# Side-chain swaps in an antibody Fv against a coiled-coil protein

The target, a coiled coil domain-containing protein from Gammaproteobacteria: MSKSRDQMVAAIKAQLDETNEMLDDLEKKASKASSDAQAKYEEQIAKLQKQSEEVQTKLTEMAKAGEESWRELLAEAEKMRDAFIHSINYFRSQL

The starting Fv, numbered sequentially along each chain: VH: EVQLQESGPGLVQPSQSLSITCTVSGFPLTLYQIHWVRQSPGKGLEWLGVISPTGLKYYNAAFISRLSISKDNSKSQVFFKMNSLQTNDTAIYFCVRDKRRGSEMTYWGQGTLVTVSA VL: DVLMTQTPLSLPVSLGDQASISCRSSQTLLEQLLITDEEWYLQKPGQSPKLLIYKISNRASGVPDRFSGSGSGTDFTLKISRVEAADLGVYYCFQRLWESSTFGGGTKLEIK

Predicted starting complex, target first:
Amino acid sequence: MSKSRDQMVAAIKAQLDETNEMLDDLEKKASKASSDAQAKYEEQIAKLQKQSEEVQTKLTEMAKAGEESWRELLAEAEKMRDAFIHSINYFRSQL
Amino acid sequence: EVQLQESGPGLVQPSQSLSITCTVSGFPLTLYQIHWVRQSPGKGLEWLGVISPTGLKYYNAAFISRLSISKDNSKSQVFFKMNSLQTNDTAIYFCVRDKRRGSEMTYWGQGTLVTVSA
Amino acid sequence: DVLMTQTPLSLPVSLGDQASISCRSSQTLLEQLLITDEEWYLQKPGQSPKLLIYKISNRASGVPDRFSGSGSGTDFTLKISRVEAADLGVYYCFQRLWESSTFGGGTKLEIK
Repeated sequence: MSKSRDQMVAAIKAQLDETNEMLDDLEKKASKASSDAQAKYEEQIAKLQKQSEEVQTKLTEMAKAGEESWRELLAEAEKMRDAFIHSINYFRSQL
Repeated sequence: EVQLQESGPGLVQPSQSLSITCTVSGFPLTLYQIHWVRQSPGKGLEWLGVISPTGLKYYNAAFISRLSISKDNSKSQVFFKMNSLQTNDTAIYFCVRDKRRGSEMTYWGQGTLVTVSA
Repeated sequence: DVLMTQTPLSLPVSLGDQASISCRSSQTLLEQLLITDEEWYLQKPGQSPKLLIYKISNRASGVPDRFSGSGSGTDFTLKISRVEAADLGVYYCFQRLWESSTFGGGTKLEIK
């Protein structure tokens, strides 16, 4: 029964880890940009990092939640994950 | 170039509070995490807590009731306060820079020795 | 909170020996879901700790390939294939969770 919560947390965690690896790759690419572009890319990377932190914080809340409340947190976590993935893909298109 | 330097009181009496300031240079506090770690005689390293670039704070559960971390980004200073010190709190206290995503603690201050003695 | 149990506490070696240091985490199933990193540090006398291994098996910049990390689940190992004098000191494992982190108790690598 708590299997569903643990399974959903694990699934979102795996997606977060994969997306953070993409963020690492994008940071490496951005560091090779011209000095004119680096400040703008650093601002975008800071926003992406904040989104990553929000997903991780929500996962922690889900993992600690009781059986009755974790499903509401799941919807929020999935929305935050999707926004983070979308933001990564947008940033990648700009490199 | 990247530097962290702890400034603390040296000697503290039991039951008093400890305040340490970590002054950083060569990087902005808005882009890096700062961890606090101590090393006590006869014991190893103990992780105490962290403050994130955005100001989120996390503490070791054993210390959470008496520990507070804060910072002033414009002054490049991080503040460590711990209440109710006892003799077993005698240690070298470090501030440590970590990457924004918290995967590598590569720059450490030299540490400041705090002795708790009557 | 997670407890990191590190063995041995003291590891006497001769130069050129292989050394192996173990670390075991007491993490719950919930904590396993929240792990973000596993790391190893070396502290030489009079120095601040230095990062050797991050993400279980990746060597930090400048760390020779005679250091290798491995592990999974709750069990982690650092191996040194040929100990040199520069490797002597105290080794610590370190586990990161999202909201907390923990060092192991340390292993002193020293000459017999």

All structures and changes in binding described here were predicted by computation, not measured.

Step 1. Swapping Y to W at VH position 58 and E to T at VL position 99 left predicted affinity essentially unchanged, and the starting design remained the parent. VH Y58 had grazed target T57, whereas the larger tryptophan rested on target T60. VL T99 kept the glutamate's contact with T60 but lost its salt bridge to target K64. Gain and loss may have cancelled.

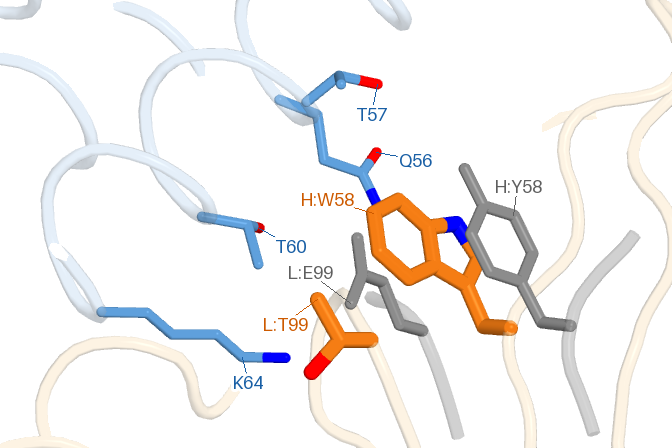
VL E99T and VH Y58W beside target T57, T60 and K64, with old side chains gray, new ones orange and target residues blue. The close-ups each come from a single predicted structure, whose polar contacts are dashed; a bond that most other predictions lack is treated as absent in the text.

Step 2. With L to M at VL position 33 and W to Q at VL position 98, predicted affinity decreased, and the parent was kept. The methionine traded target V9 and A10 for D6. VL W98 had lain across target E53 and Q56, but glutamine reached only Q56, and VL I35 lost its backbone hydrogen bond to target K13. Reduced nonpolar coverage at either site could have been responsible.

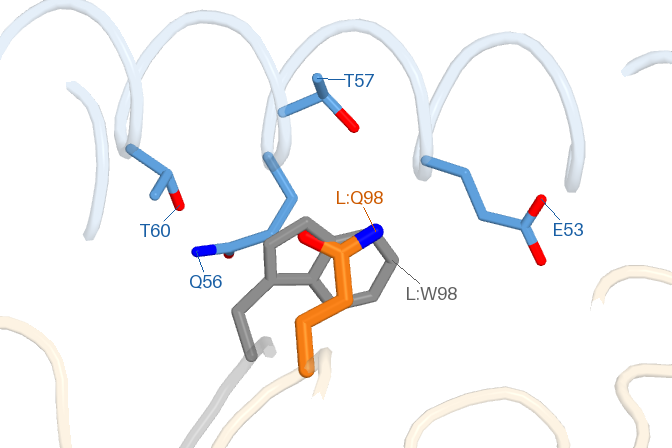
VL W98Q with target E53, Q56, T57 and T60.

Step 3. Q to L at VL position 32 made no real difference to predicted affinity and was not adopted. Neither side chain touched the target consistently. Nearby, VL L33 slipped off target V9 and VL I35 lost its bond to target K13, apparently at little cost.

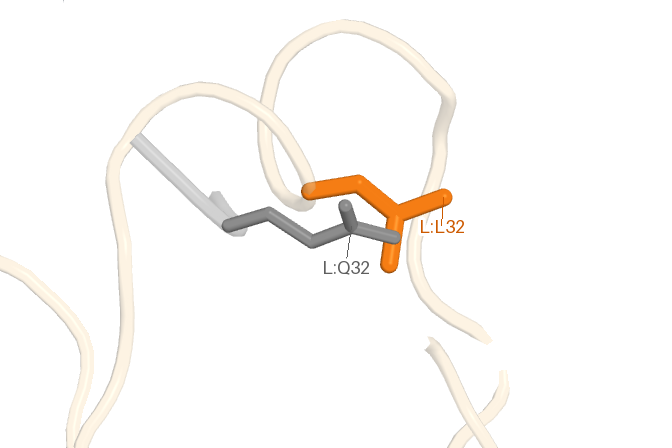
VL Q32L, with no target residue near enough to be drawn.

Step 4. R to T at VH position 101 and G to R at VH position 102 increased predicted affinity, giving a new parent. VH R101 had formed salt bridges with target D24 and E27; the smaller threonine settled against target N20 and L23 instead. VH R102 took over the pairing with D24, although it lay near the like charge of target K28. VH R100 let go of target E27 and Q49, while VH L31 gained target I45 and VL K55 paired with target E21. Moving the charge along the loop may have allowed a closer fit, but the swaps were not tested separately.

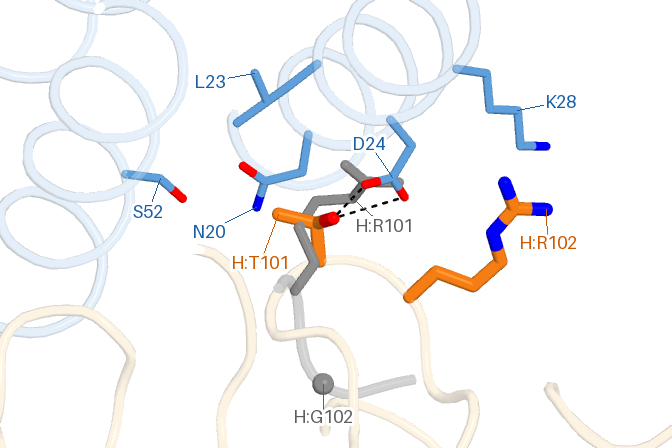
VH R101T and G102R near target N20, L23, D24 and K28, with the old binder overlaid on the new pose.

Step 5. Predicted affinity increased after a single swap, L to Y at VH position 31, which was carried forward. The leucine had touched target E42, I45 and A46, with a backbone hydrogen bond to Q49. Tyrosine kept I45 and reached E27, suggesting that a broad ring suited the space between these helical segments. VH T30 now supplied the backbone bond to Q49, VH T54 moved from target K50 to Q49, and VH K99 met target D24. The links from VL to target K13 and E21 lapsed.

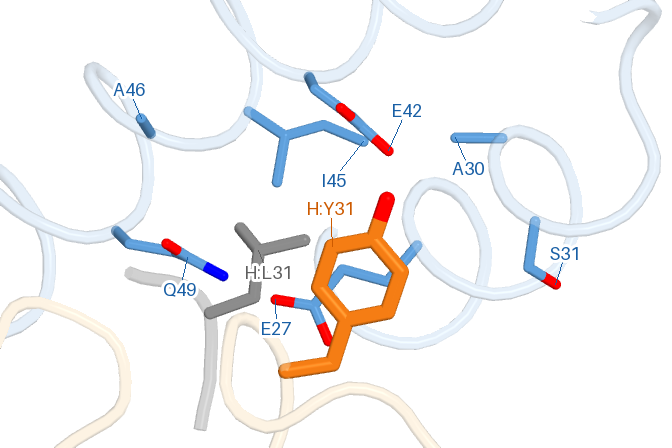
VH L31Y among target E27, E42, I45, A46 and Q49.

Step 6. The pairing of P to S at VH position 53 with L to N at VH position 56 decreased predicted affinity and was discarded. The proline had only brushed the target, and the leucine had packed against target E53. Serine hydrogen-bonded to target Q49 and asparagine to E53, while VL L34 and E99 lost their packing on target A63 and T60. New hydrogen bonds must compete with water, and these perhaps failed to repay the lost packing and proline rigidity.

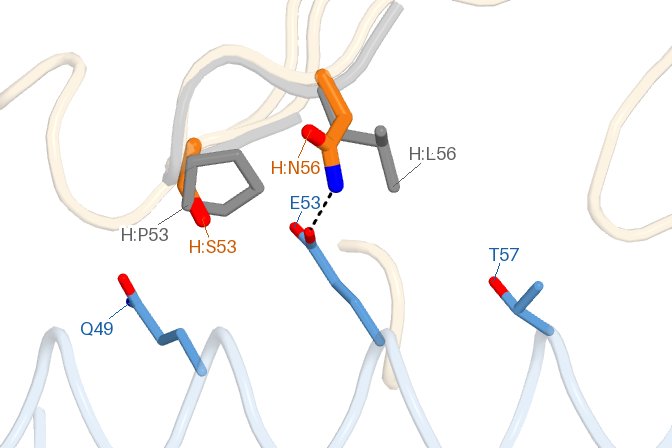
VH P53S and L56N beside target Q49, E53 and T57.

Step 7. L to K at VL position 30 brought a decrease in predicted affinity, so the parent stood. The leucine had rested on target R5 and A63, whereas lysine lay against target K64, a plausible source of repulsion. Despite added packing on target E42 and K50, VH K99 lost its salt bridge to target D24 and VL W98 its hydrogen bond to target T57.

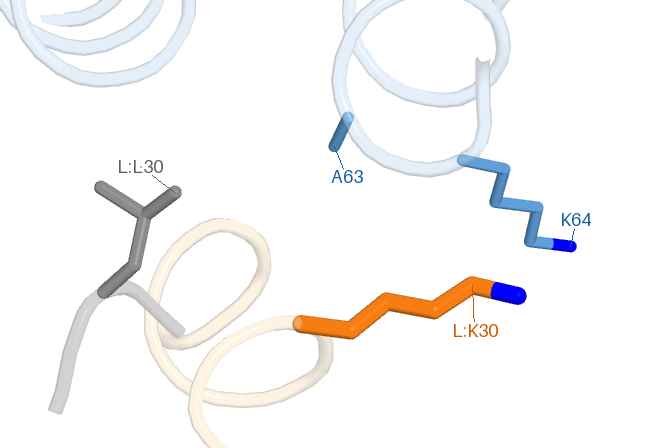
VL L30K near target A63 and K64, with the old binder overlaid on the new pose.

Step 8. After L to V at VL position 30, predicted affinity held about level, and the parent stayed. The shorter valine gave up target R5 and A63 and found no lasting replacement, while VH T54 picked up target K50. The leucine's packing thus seemed dispensable, which pointed to lysine's charge or length as the trouble in step 7.

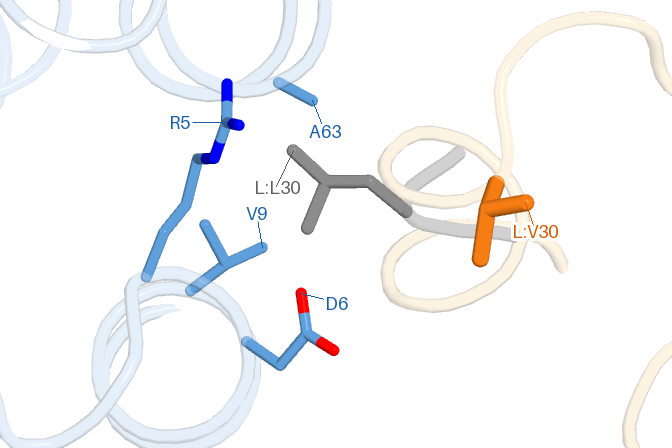
VL L30V with target R5, D6, V9 and A63.

Step 9. L to P at VH position 56, together with Y to T at VH position 58, sharply decreased predicted affinity and was rejected. In the parent, the leucine packed against target E53 and the tyrosine hydrogen-bonded to target T57. The variant could not be placed reliably on the target, so its contacts were unknown. Proline may have distorted the loop, or the ring may have been missed.

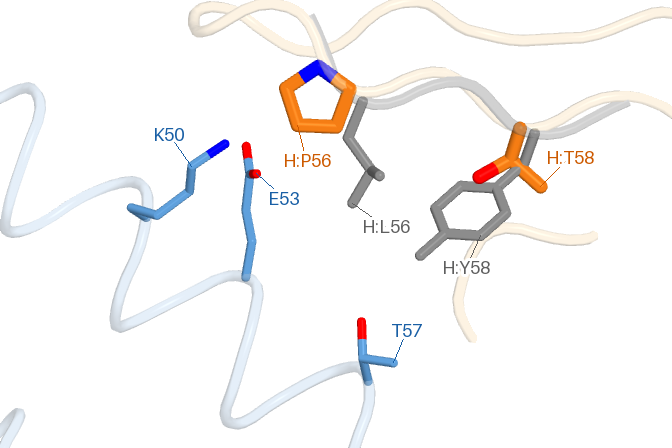
VH L56P and Y58T near target K50, E53 and T57, with the variant overlaid on the parent's pose.

Step 10. Combining Y to K at VH position 31 with L to I at VH position 56 caused a large decrease in predicted affinity, and neither was retained. Lysine abandoned the tyrosine's contacts with target E27 and I45 and only skimmed E42, while isoleucine scarcely reached target E53. VH T30 and T54 also released target Q49. Both sites apparently fitted less closely, and a restored salt bridge from VL K55 to target E21 did not compensate.

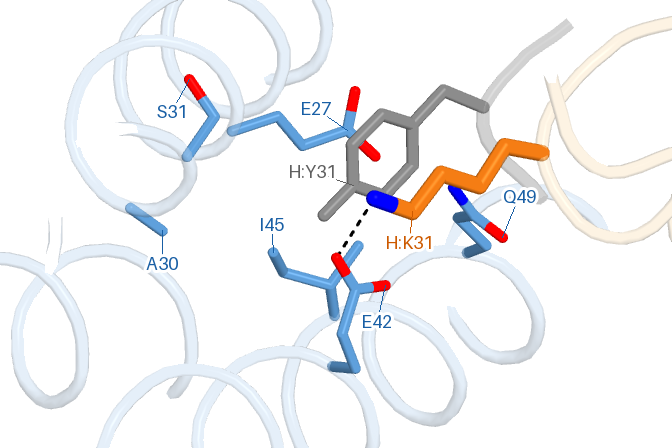
VH Y31K with target E27, E42, I45 and Q49.

Step 11. For T to N at VH position 54 with L to I at VL position 33, predicted affinity decreased steeply, and the parent was kept. Asparagine preserved the threonine's hydrogen bond to target E53 but not its packing on Q49 and E53, and VH L56 also came away from E53. The isoleucine shifted from target D6 to V9 and A63. Looser packing around E53 was a likely cause, though the VL swap could have contributed.

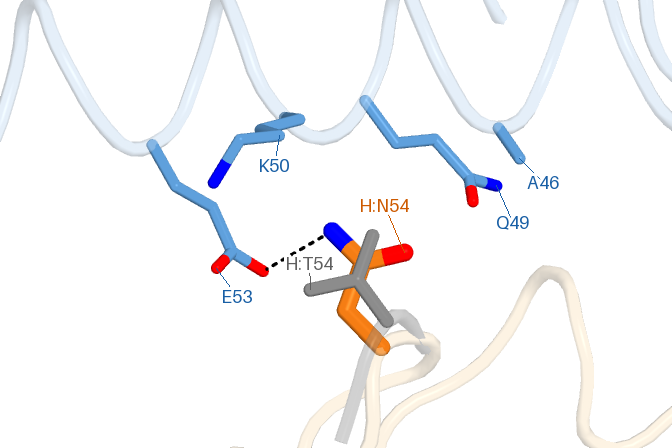
VH T54N beside target Q49, K50 and E53.

Step 12. On its own, Y to E at VH position 31 greatly decreased predicted affinity and was dropped. Glutamate lost target E27 and I45 and made only glancing contact with Q49, from which VH T54 withdrew. Repulsion from target E27 and E42 was possible. However, lysine had also failed to fill this site and uncharged leucine had trailed tyrosine, so the ring itself probably mattered.

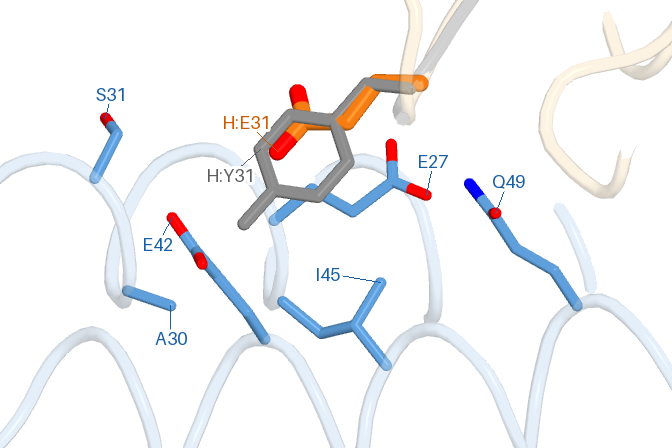
VH Y31E with target E27, E42, I45 and Q49.

Step 13. P to K at VH position 53 and T to K at VH position 54 produced a large decrease in predicted affinity, leaving the parent in place. Unlike the loosely touching proline, VH K53 formed salt bridges to target D24 and E27. VH K54 still packed on target Q49 and E53 but lacked the threonine's hydrogen bond. VL regained target K13 and E21, yet its W98 lost target E53 and its bond to T57. The long lysines may have won their ion pairs by disturbing the fit elsewhere.

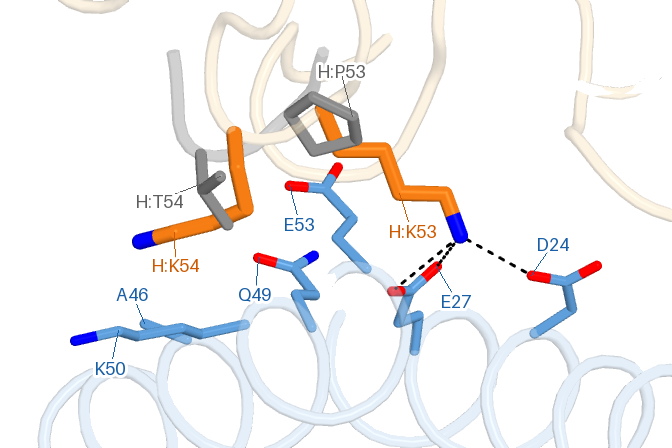
VH P53K and T54K among target D24, E27, Q49 and E53.

Step 14. When Y to D at VH position 58 accompanied K to G at VH position 99, predicted affinity decreased markedly, and both were set aside. Aspartate lost the tyrosine's hydrogen bond to target T57, and glycine erased the lysine's salt bridges to target D24 and E27. Neither held a steady contact, and VL W98 again lost target E53 and its bond to T57. Both swaps plausibly hurt by making the binder more negative against an acidic surface.

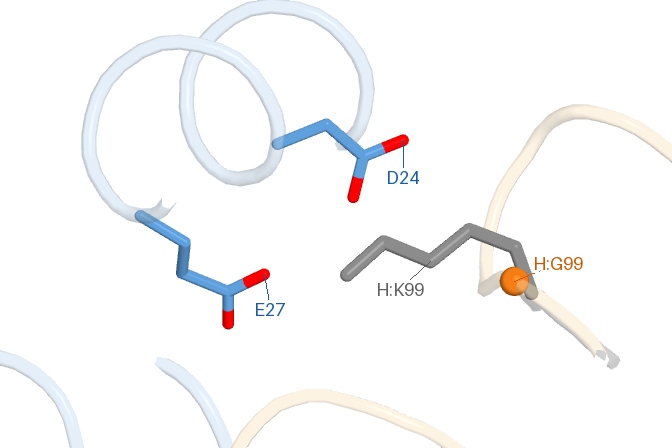
VH K99G opposite target D24 and E27.

Step 15. S to T at VH position 52 and Y to F at VH position 58 increased predicted affinity, and the variant became the parent. Threonine maintained the serine's hydrogen bond to target E53. Phenylalanine gave up the tyrosine's bond to target T57 and had no stable target contact. The contacts did not explain the gain, which could not be assigned to either swap.

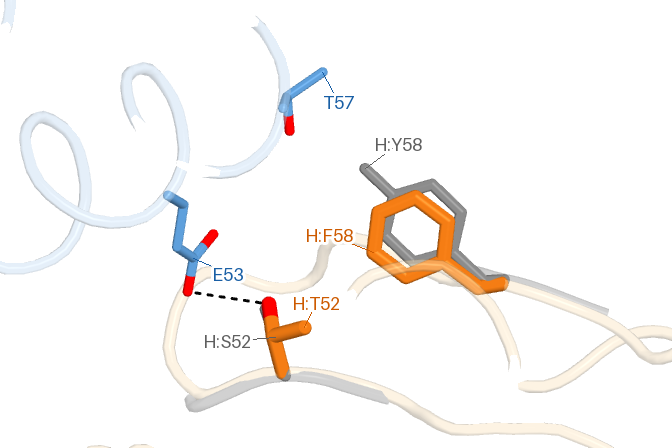
VH S52T and Y58F beside target E53 and T57.

Step 16. T to Q at VH position 52 with L to Q at VL position 34 left predicted affinity much as it was, and the parent was retained. VH Q52 only grazed target E53, without the hydrogen bond, and VL Q34 lost the leucine's packing on target V9, L59 and A63. VH Y31 and T54 gained target S31 and K50. Either these gains compensated or the lost contacts were worth little.

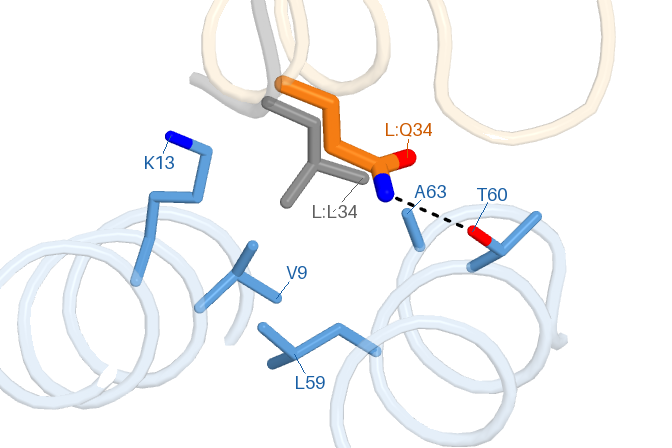
VL L34Q with target V9, L59 and A63.

Step 17. T to A at VH position 54 and W to L at VL position 98 decreased predicted affinity substantially and were not kept. Alanine touched target K50 in place of the threonine's packing on Q49 and its packing and hydrogen bonds at E53. Leucine retained target Q56 but lost the tryptophan's hold on E53 and T57. VH R100 also released target N20, L23 and D24. Stripping partners from both sides of E53 may have loosened the wider interface.

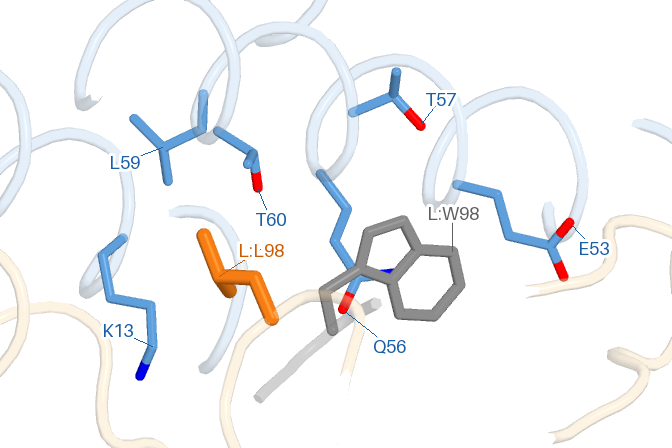
VL W98L with target E53, Q56 and T57.

The best design came from step 15 and carried VH L31Y, S52T, Y58F, R101T and G102R, with VL unchanged. Its interface was modelled with confidence, and its predicted affinity was far above that of the start.

Final sequence: VH: EVQLQESGPGLVQPSQSLSITCTVSGFPLTYYQIHWVRQSPGKGLEWLGVITPTGLKFYNAAFISRLSISKDNSKSQVFFKMNSLQTNDTAIYFCVRDKRTRSEMTYWGQGTLVTVSA VL: DVLMTQTPLSLPVSLGDQASISCRSSQTLLEQLLITDEEWYLQKPGQSPKLLIYKISNRASGVPDRFSGSGSGTDFTLKISRVEAADLGVYYCFQRLWESSTFGGGTKLEIK

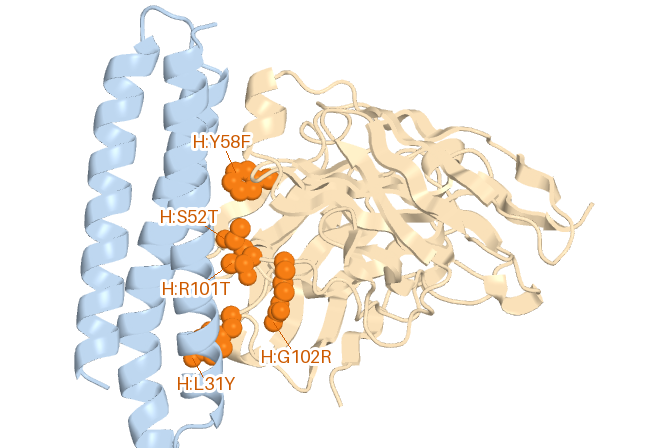
The final complex, with the target pale blue, the binder pale orange and side chains that differ from the start as orange spheres.

Against this target, the predictions favored an aromatic ring at VH position 31, spanning target E27 and I45; this was the only gain traced to a single swap. They also favored positive side chains facing target D24 and E27, supplied by VH K99 and R100, beside a small polar VH T101 at target N20 and D24. VH R102 came with a gain but was not among the final contacts.

Around target Q49 to T57, the preferred arrangement combined close packing with hydrogen bonds: a compact hydroxyl-bearing threonine at VH position 54, leucine at VH position 56 and tryptophan at VL position 98. Every variant altering these lost predicted affinity, though each carried a second swap. VH position 58 fared best with an aromatic residue, even without direct contact. The VL leucines at positions 30, 33 and 34 covered the patch around target V9 and A63, where positions 30 and 34 tolerated some loss of packing.

The predictions argued against charged residues at VH position 31, lysine at VL position 30 near target K64, and trading well-fitted packing for extra hydrogen bonds or salt bridges.